# Fitting a helical minibinder to the flagellar chaperone FliS

The starting design is an 82-residue minibinder with three helices, set against FliS, a flagellar export chaperone from a Clostridiales bacterium.

Target sequence: MDNRRKFLSQEYLKQKVMTANPAELIVILVESCIKNLKLAEIYYTEQKSIDKTNSCLIKSQDIIIELINCLDMNISLSSQLLEIYNFLLSSIRKINIKKDFSKMQDLLDILNSMRDTWEQIATLPSASPAASTPSFVSEVG

Starting binder sequence: SKKKVKAFKKAFKKFLKRLKKFLKKGDDDEEDKEEIKEMFSELLDLYEEVMKELKKSGDDAKIFEIQFKLLMLRLFFSIFLN

Predicted complex (target, then binder):
Amino acid sequence: MDNRRKFLSQEYLKQKVMTANPAELIVILVESCIKNLKLAEIYYTEQKSIDKTNSCLIKSQDIIIELINCLDMNISLSSQLLEIYNFLLSSIRKINIKKDFSKMQDLLDILNSMRDTWEQIATLPSASPAASTPSFVSEVG
Amino acid sequence: SKKKVKAFKKAFKKFLKRLKKFLKKGDDDEEDKEEIKEMFSELLDLYEEVMKELKKSGDDAKIFEIQFKLLMLRLFFSIFLN
């Protein structure tokens, strides 16, 4: 009964992820990245498990690569997002190579701020923007 | 620059709150549009001041954190408002 209930719960979560809007998907990815970075530090400092540390840092890198792969380079803002994502990716790789977690909090602060920003923007209504687009949007240059 | 970063984050949150109210109302009120435009212009002024100071100090992590907030707002306008 527990295994069947767990299996059905995992299938429900898979369907929810597949139907989540783009902002919700990014939040899920960023939260998973944060979780793996925190676990990597715990595995290294408390359990002294290099294999689990590496696995968590690789998963964190794969999440950033997925965000990069989601970029549409036909959108002019995507090059600036790519710079930010490359900084995050480089930061994780430096931690992994050096096993130096001294700057982990700086990295987590950025990721937490990204999650908070996406969550705030996800609360914006998308149903009404066509009637009321402010003219200054084209001036963000 | 820690003080100006805090001011920018406060102005960013205030702008999003006002934008949310405007979008939920869904009207063509020109005073509302002008208020949003003025708040965004003020936000951009703070952004430029903060980025100028952060670039002098070389705090790359904070630079990217602040840059991301504005980029997400601009991306929202591009995707949802064309």

Binder helix 3 makes most of the contact, lying along the target helices that carry L77 to F87 and I110 to I121. Helix 1 runs past target T117 to P125, and helix 2 meets the target's tail around F136. All structures here are computational predictions, and each outcome is an assessment of the modelled interface rather than a measurement.

Each design is compared with the parent, the best design up to that point. Substitutions always refer to the binder.

## The middle and tip of helix 3

E65Q changes a glutamate that lies against target S113 and hydrogen-bonds to it. The substitution is predicted to be harmless, with no real gain either, so the parent stays. Q65 loses the hydrogen bond but touches target D109, I110 and S113, apparently an even trade.

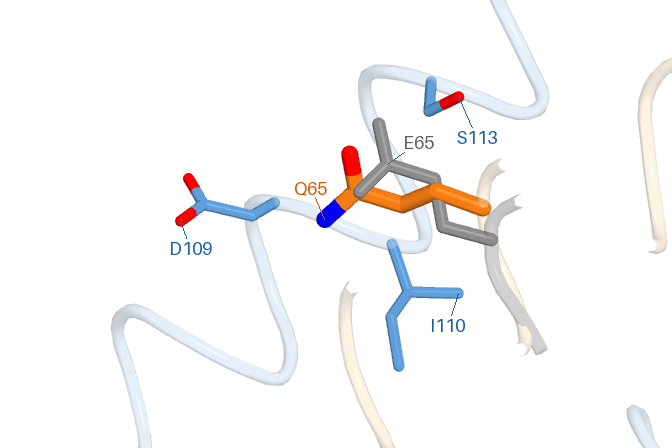
E65Q near target D109, I110 and S113, with the old side chain in gray, the new one in orange and target residues in blue. The close-ups each come from a single predicted structure, whose polar contacts are dashed; some don't hold up in repeat predictions, and the text doesn't count them.

I79Q and F80Y come together at the tip of helix 3, where I79 has no consistent partner and F80 touches target S126. The modelled interface improves greatly, and this becomes the parent. Neither new side chain holds a steady contact, but the binder shifts, bringing L75 to target A131 and F76 to target W118. The new seating may matter, though the contacts do not reveal which substitution is responsible.

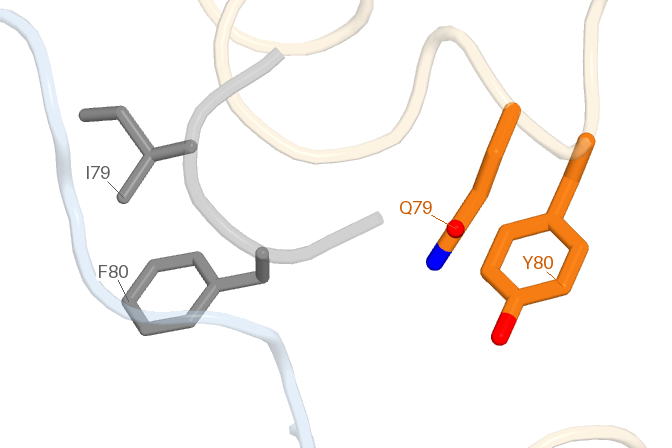
I79Q and F80Y, with the old binder laid onto the new pose and no target residue near enough to draw.

## The hydrophobic face and its contact with the P125 loop

The next design combines L23Q, A61R, L71M and F76M. In the parent, L23 touches target P125, A61 meets target F87 and I110, L71 lies on target L77, Q80 and L81, and F76 reaches target W118, I121 and P129. Computed binding goes down sharply, and the design is dropped. The model cannot place the binder reliably, perhaps because so much of its nonpolar face changes at once.

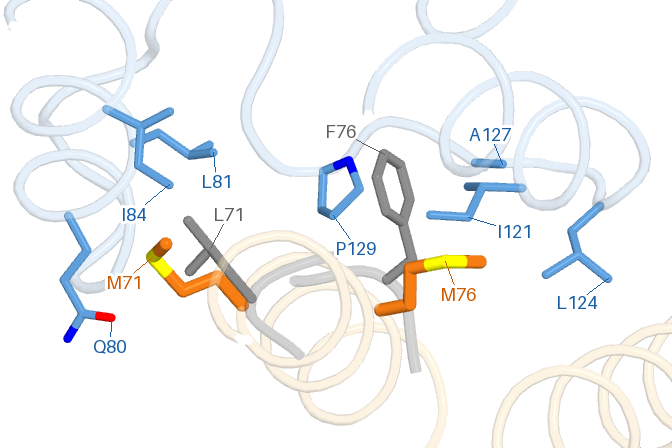
L71M and F76M with target Q80, L81, I84, I121, L124, A127 and P129.

L23Y, alone, puts an aromatic ring in place of the leucine on target P125. It is predicted to be harmful and is not kept. Y23 still touches the proline, while binder L75 loses target A131, so the larger side chain may disturb the fit farther along.

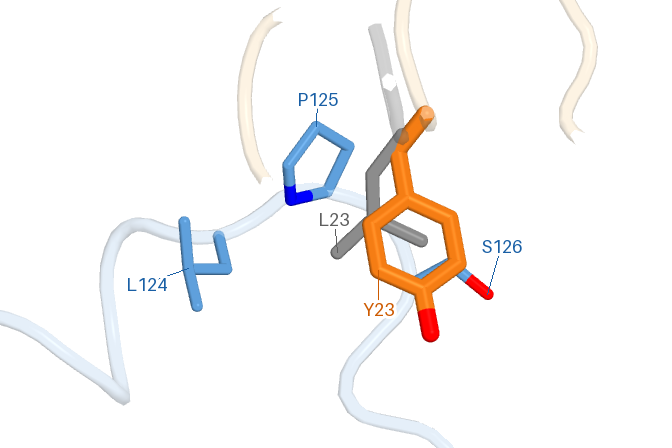
L23Y beside target L124, P125 and S126.

F64N and F77R replace two phenylalanines: F64 covers target E83, I84 and F87, and F77 sits on target I121 and L124. This design is predicted to bind much worse, leaving the parent in place. N64 retains only F87, and R77 finds no lasting partner. Polar side chains probably cover these largely greasy patches poorly.

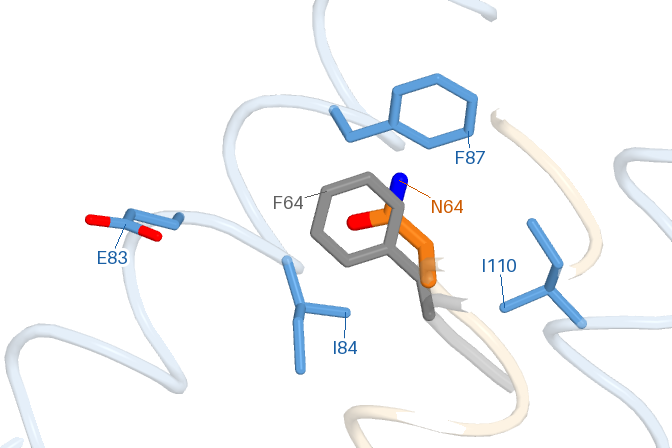
F64N with target E83, I84, F87 and I110.

F12Y and F77W enlarge the rings that touch target T117 and target I121 and L124, respectively. The modelled interface deteriorates, and both are discarded. Y12 only grazes the target, W77 has no steady contact, and the shifted binder loses its hydrogen bonds from E65 and K69 to target S113. Staying aromatic does not seem to guarantee a fit.

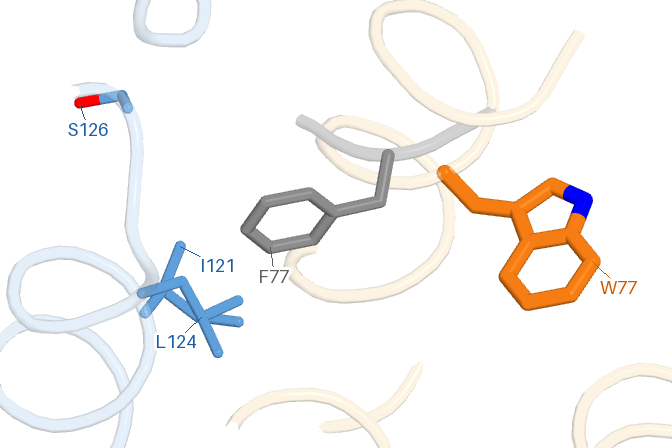
F77W near target I121, L124 and S126.

L71R and F77S alter the leucine on target L77, Q80 and L81 and, again, the ring on target I121 and L124. Computed binding falls steeply, so the parent stands. No trustworthy placement emerges. A charge facing leucines is likely costly, as is losing a ring's coverage, but the pair cannot be separated.

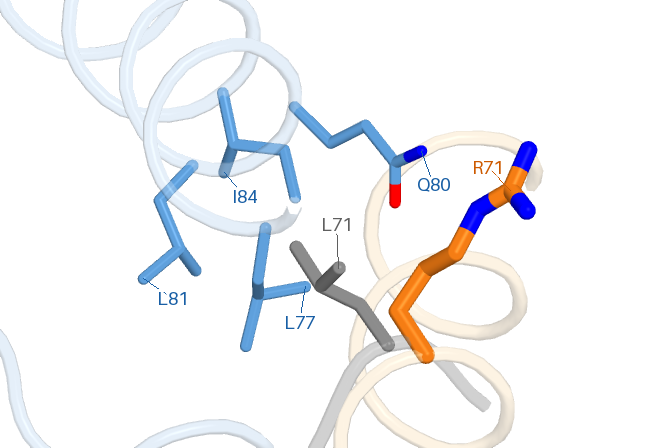
L71R with target L77, Q80, L81 and I84.

L23M and E65T change the contact with target P125 and the hydrogen bond to target S113. The pair is predicted to bind worse and is set aside. M23 keeps P125, and T65 touches target I110 and S113 without the bond. Losing that bond cost nothing evident in E65Q, so other losses may matter more, including binder K69's bond to S113.

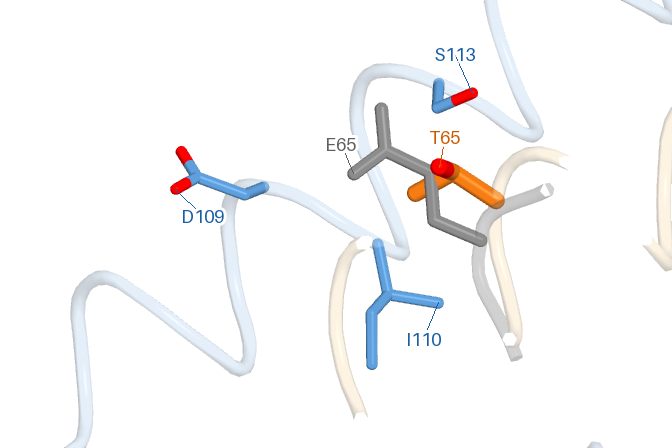
E65T beside target D109, I110 and S113.

## Along the groove from F87 to W118

D60L, E65Q, L71I and L75W all fall on helix 3. D60 touches target F87, E65 bonds to target S113, L71 covers target L77, Q80 and L81, and L75 meets target L77 and A131. Computed binding goes up, and all four pass into the new parent.

In a shifted pose, L60 rests on F87, Q65 spans target D109, I110 and S113, I71 keeps Q80 and L81, and W75 reaches target W118. Leucine is a more natural partner than aspartate for a phenyl ring, although no one substitution can claim the gain.

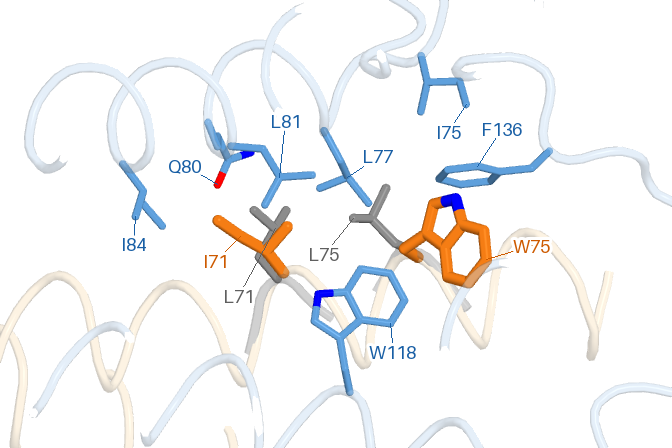
L71I and L75W with target I75, L77, Q80, L81, I84, W118 and F136.

L60S and F68Q change the leucine on target F87 and the central ring nestled among target L81, I84, M114, T117 and W118. They are predicted to be very harmful and go no further. S60 hardly reaches F87. Q68 hydrogen-bonds to target S113 and T117 and still touches M114, but leaves L81, I84 and W118. The new bonds apparently cannot repay the lost hydrophobic packing.

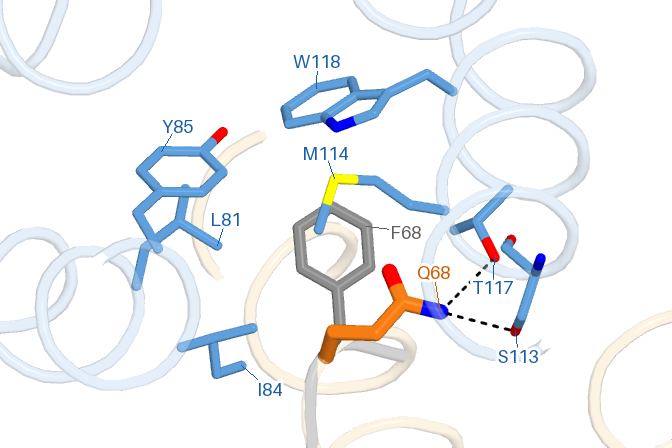
F68Q among target L81, I84, Y85, S113, M114, T117 and W118.

F12Y returns with A61L; F12 touches target T117, and A61 sits against target D106 and I110. The modelled interface deteriorates badly, and the parent is retained. Y12 again makes only glancing contact, while L61 has the same partners as alanine. Crowding at 61 is possible, but F12Y has now appeared in two weaker designs and could be responsible.

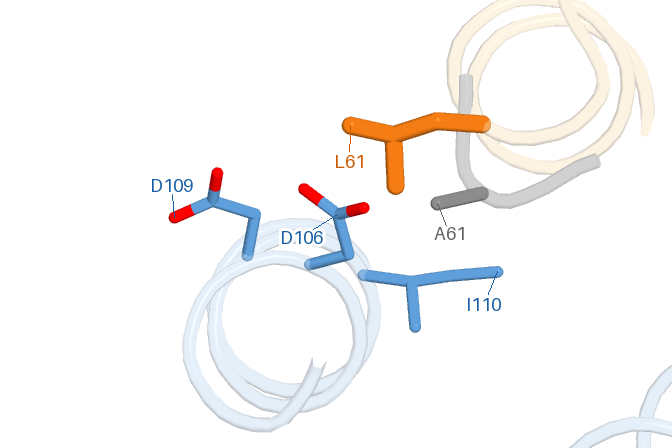
A61L with target D106, D109 and I110.

M72Y stands alone, replacing a methionine tucked against target L81, T117 and W118. The design is predicted to bind far worse and is dropped. Its position on the target becomes uncertain. A space that accepts a flexible methionine probably cannot accommodate a rigid ring tipped with a hydroxyl.

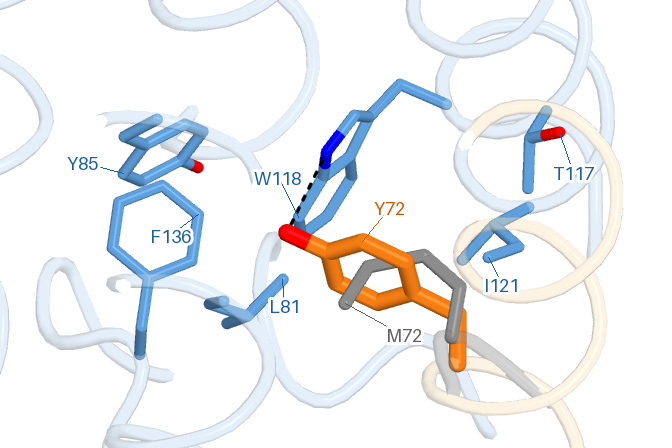
M72Y with target L81, Y85, T117, W118, I121 and F136.

K20A and K69L remove two lysines, one lying along target T123 and L124, the other hydrogen-bonded to target T117. Computed binding drops a long way, so both lysines stay. The replacements only brush the target, and as the binder shifts, F68 loses target W118 and M72 loses target L81. These edge residues may help hold the core in register.

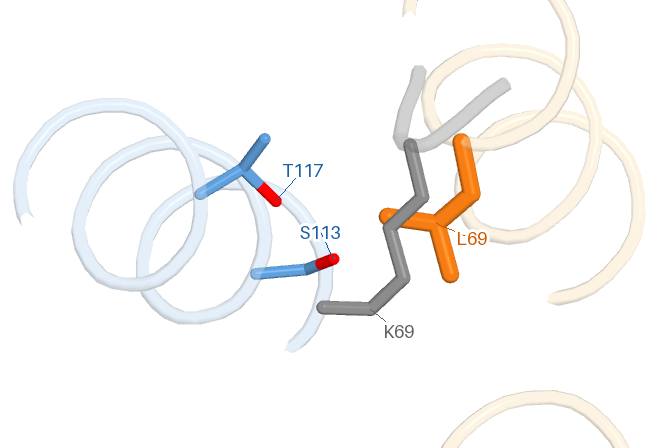
K69L beside target S113 and T117.

W75M changes only the tryptophan resting on target W118. It is predicted to be helpful and gives a new parent. The binder settles differently, with M75 touching target L77, L81, A131 and S132, and binder L19 and L23 reaching target L124. A slender, flexible chain seems to fit here better than the broad indole, even though tryptophan arrived in an improved design.

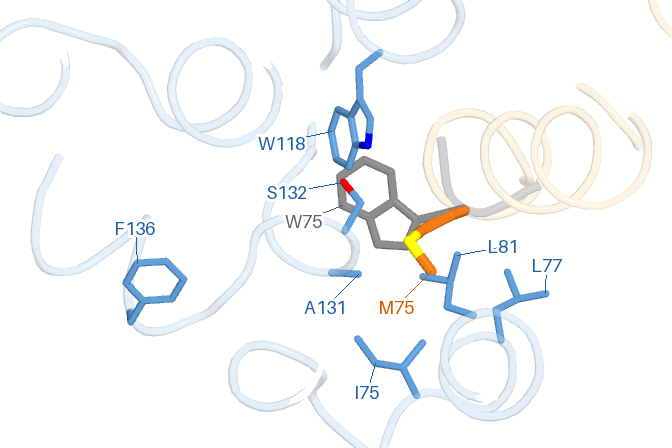
W75M with target I75, L77, L81, W118, A131, S132 and F136.

## Around L124 and the flanks of the groove

K20Y and R74W introduce rings where K20 lies on target T123 and L124 and R74 just skims target L77. The modelled interface is much worse, and neither is kept. Y20 adds target P125 and W74 settles on L77, but binder L19 and L23 lose L124, and binder K24 loses P125. The added bulk may displace its neighbours.

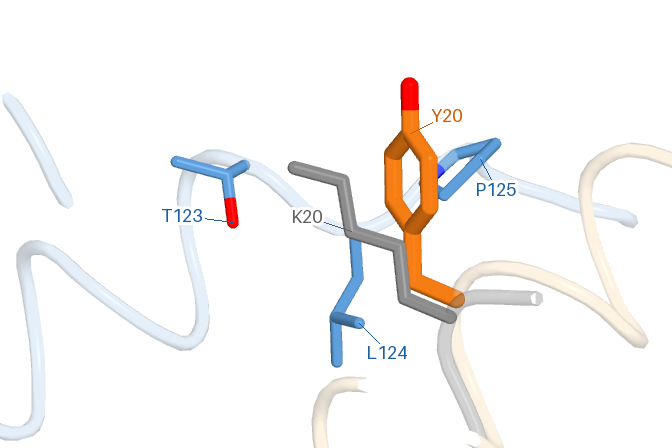
K20Y with target T123, L124 and P125.

L16M and F77Y modify the leucine on target Q120 and the ring on target I121 and L124. This design is predicted to bind better and becomes the parent. M16 keeps Q120, while Y77 touches L124 and target A127. Tyrosine may suit the loop's edge by preserving the ring's shape while adding a polar tip, though M16 could contribute too.

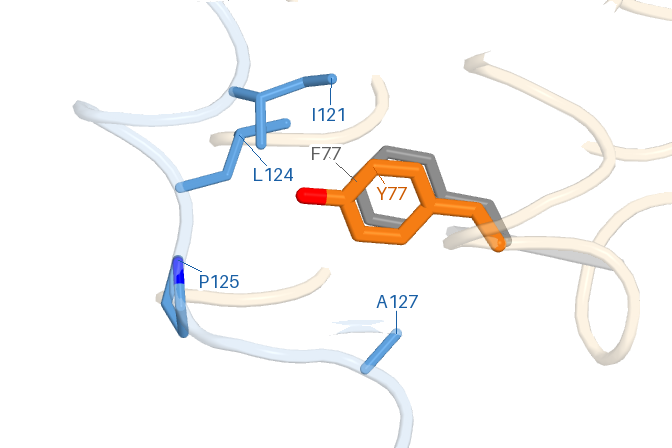
F77Y with target I121, L124, P125 and A127.

M16L, Q65E, M75L and Y77F restore starting residues. In the parent, M16 touches target Q120, Q65 spans target D109, I110 and S113, M75 meets target L77 and L81, and Y77 covers target L124 and A127. Computed binding goes down, and the parent holds.

L16 keeps its partner, but L75 lacks L81 and F77 lacks A127. E65 puts a negative charge near D109, although binder K62 gains a salt bridge to that aspartate. Since E65Q alone changed little, the thinner packing is a plausible cause.

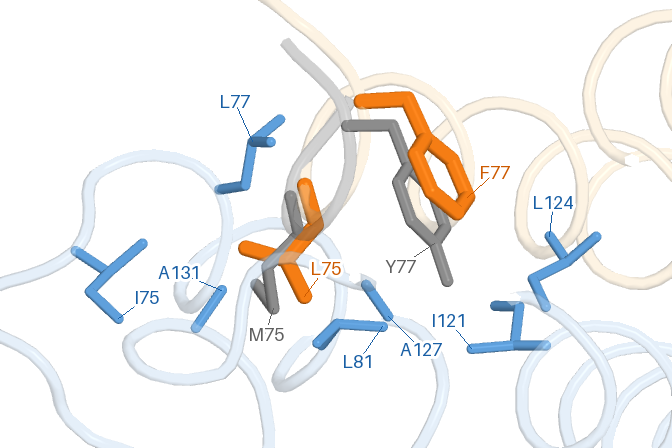
M75L and Y77F with target I75, L77, L81, I121, L124, A127 and A131.

L23V and F64K replace the leucine on target L124 and P125 and the ring over target E83, I84, F87 and I110. Together they are predicted to be harmful, and are not adopted. V23 reaches only P125, and K64 keeps F87 and I110 without pairing with E83. Both seem to leave nonpolar surface uncovered.

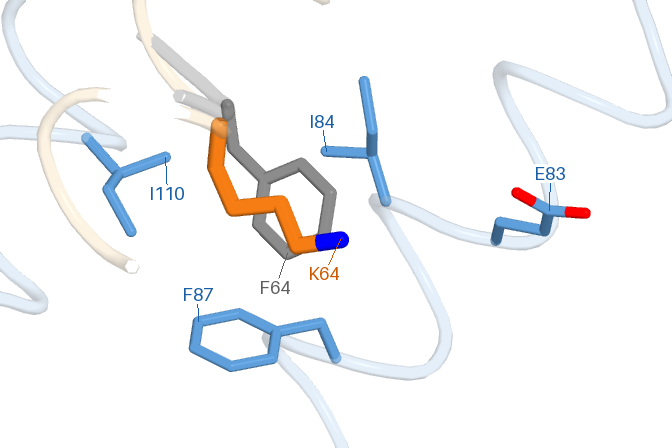
F64K with target E83, I84, F87 and I110.

## What FliS wants from a binder

The best design is the parent established by L16M and F77Y. It also carries D60L, E65Q, L71I, L75M, I79Q and F80Y, and is predicted to bind far better than the start, with a confidently modelled interface.

Final binder sequence: SKKKVKAFKKAFKKFMKRLKKFLKKGDDDEEDKEEIKEMFSELLDLYEEVMKELKKSGDLAKIFQIQFKLIMLRMFYSQYLN

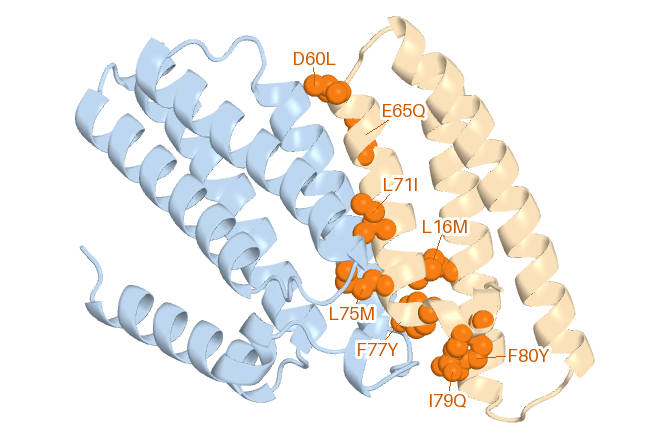
The final complex, with the target in pale blue, the binder in pale orange and side chains that differ from the start as orange spheres.

The predictions favor a continuous hydrophobic stripe on binder helix 3. F64 and F68 supply rings over target I84, F87, M114 and W118, with L60 on target F87 and a small A61 beside target I110. Aliphatic I71 and flexible M72 and M75 gather around target L81. The methionines have the most direct support, each outperforming an aromatic in a single substitution. F76 extends the stripe to target W118 and I121.

At the edges, the favored design uses M16 on target Q120, K20 and L23 around target L124, and polar Q65 and K69 at target S113 and T117. Y77, Q79 and Y80 meet target A127, with Q79 bonding to its backbone. Most of these were tested only in combination, so their individual value is less certain.

The predictions argue against polar or charged replacements at binder positions 64, 68 and 71, and against bulky rings at 23, 72 and 75. On this target, they favor side chains that fit the nonpolar groove while leaving their neighbours' contacts intact.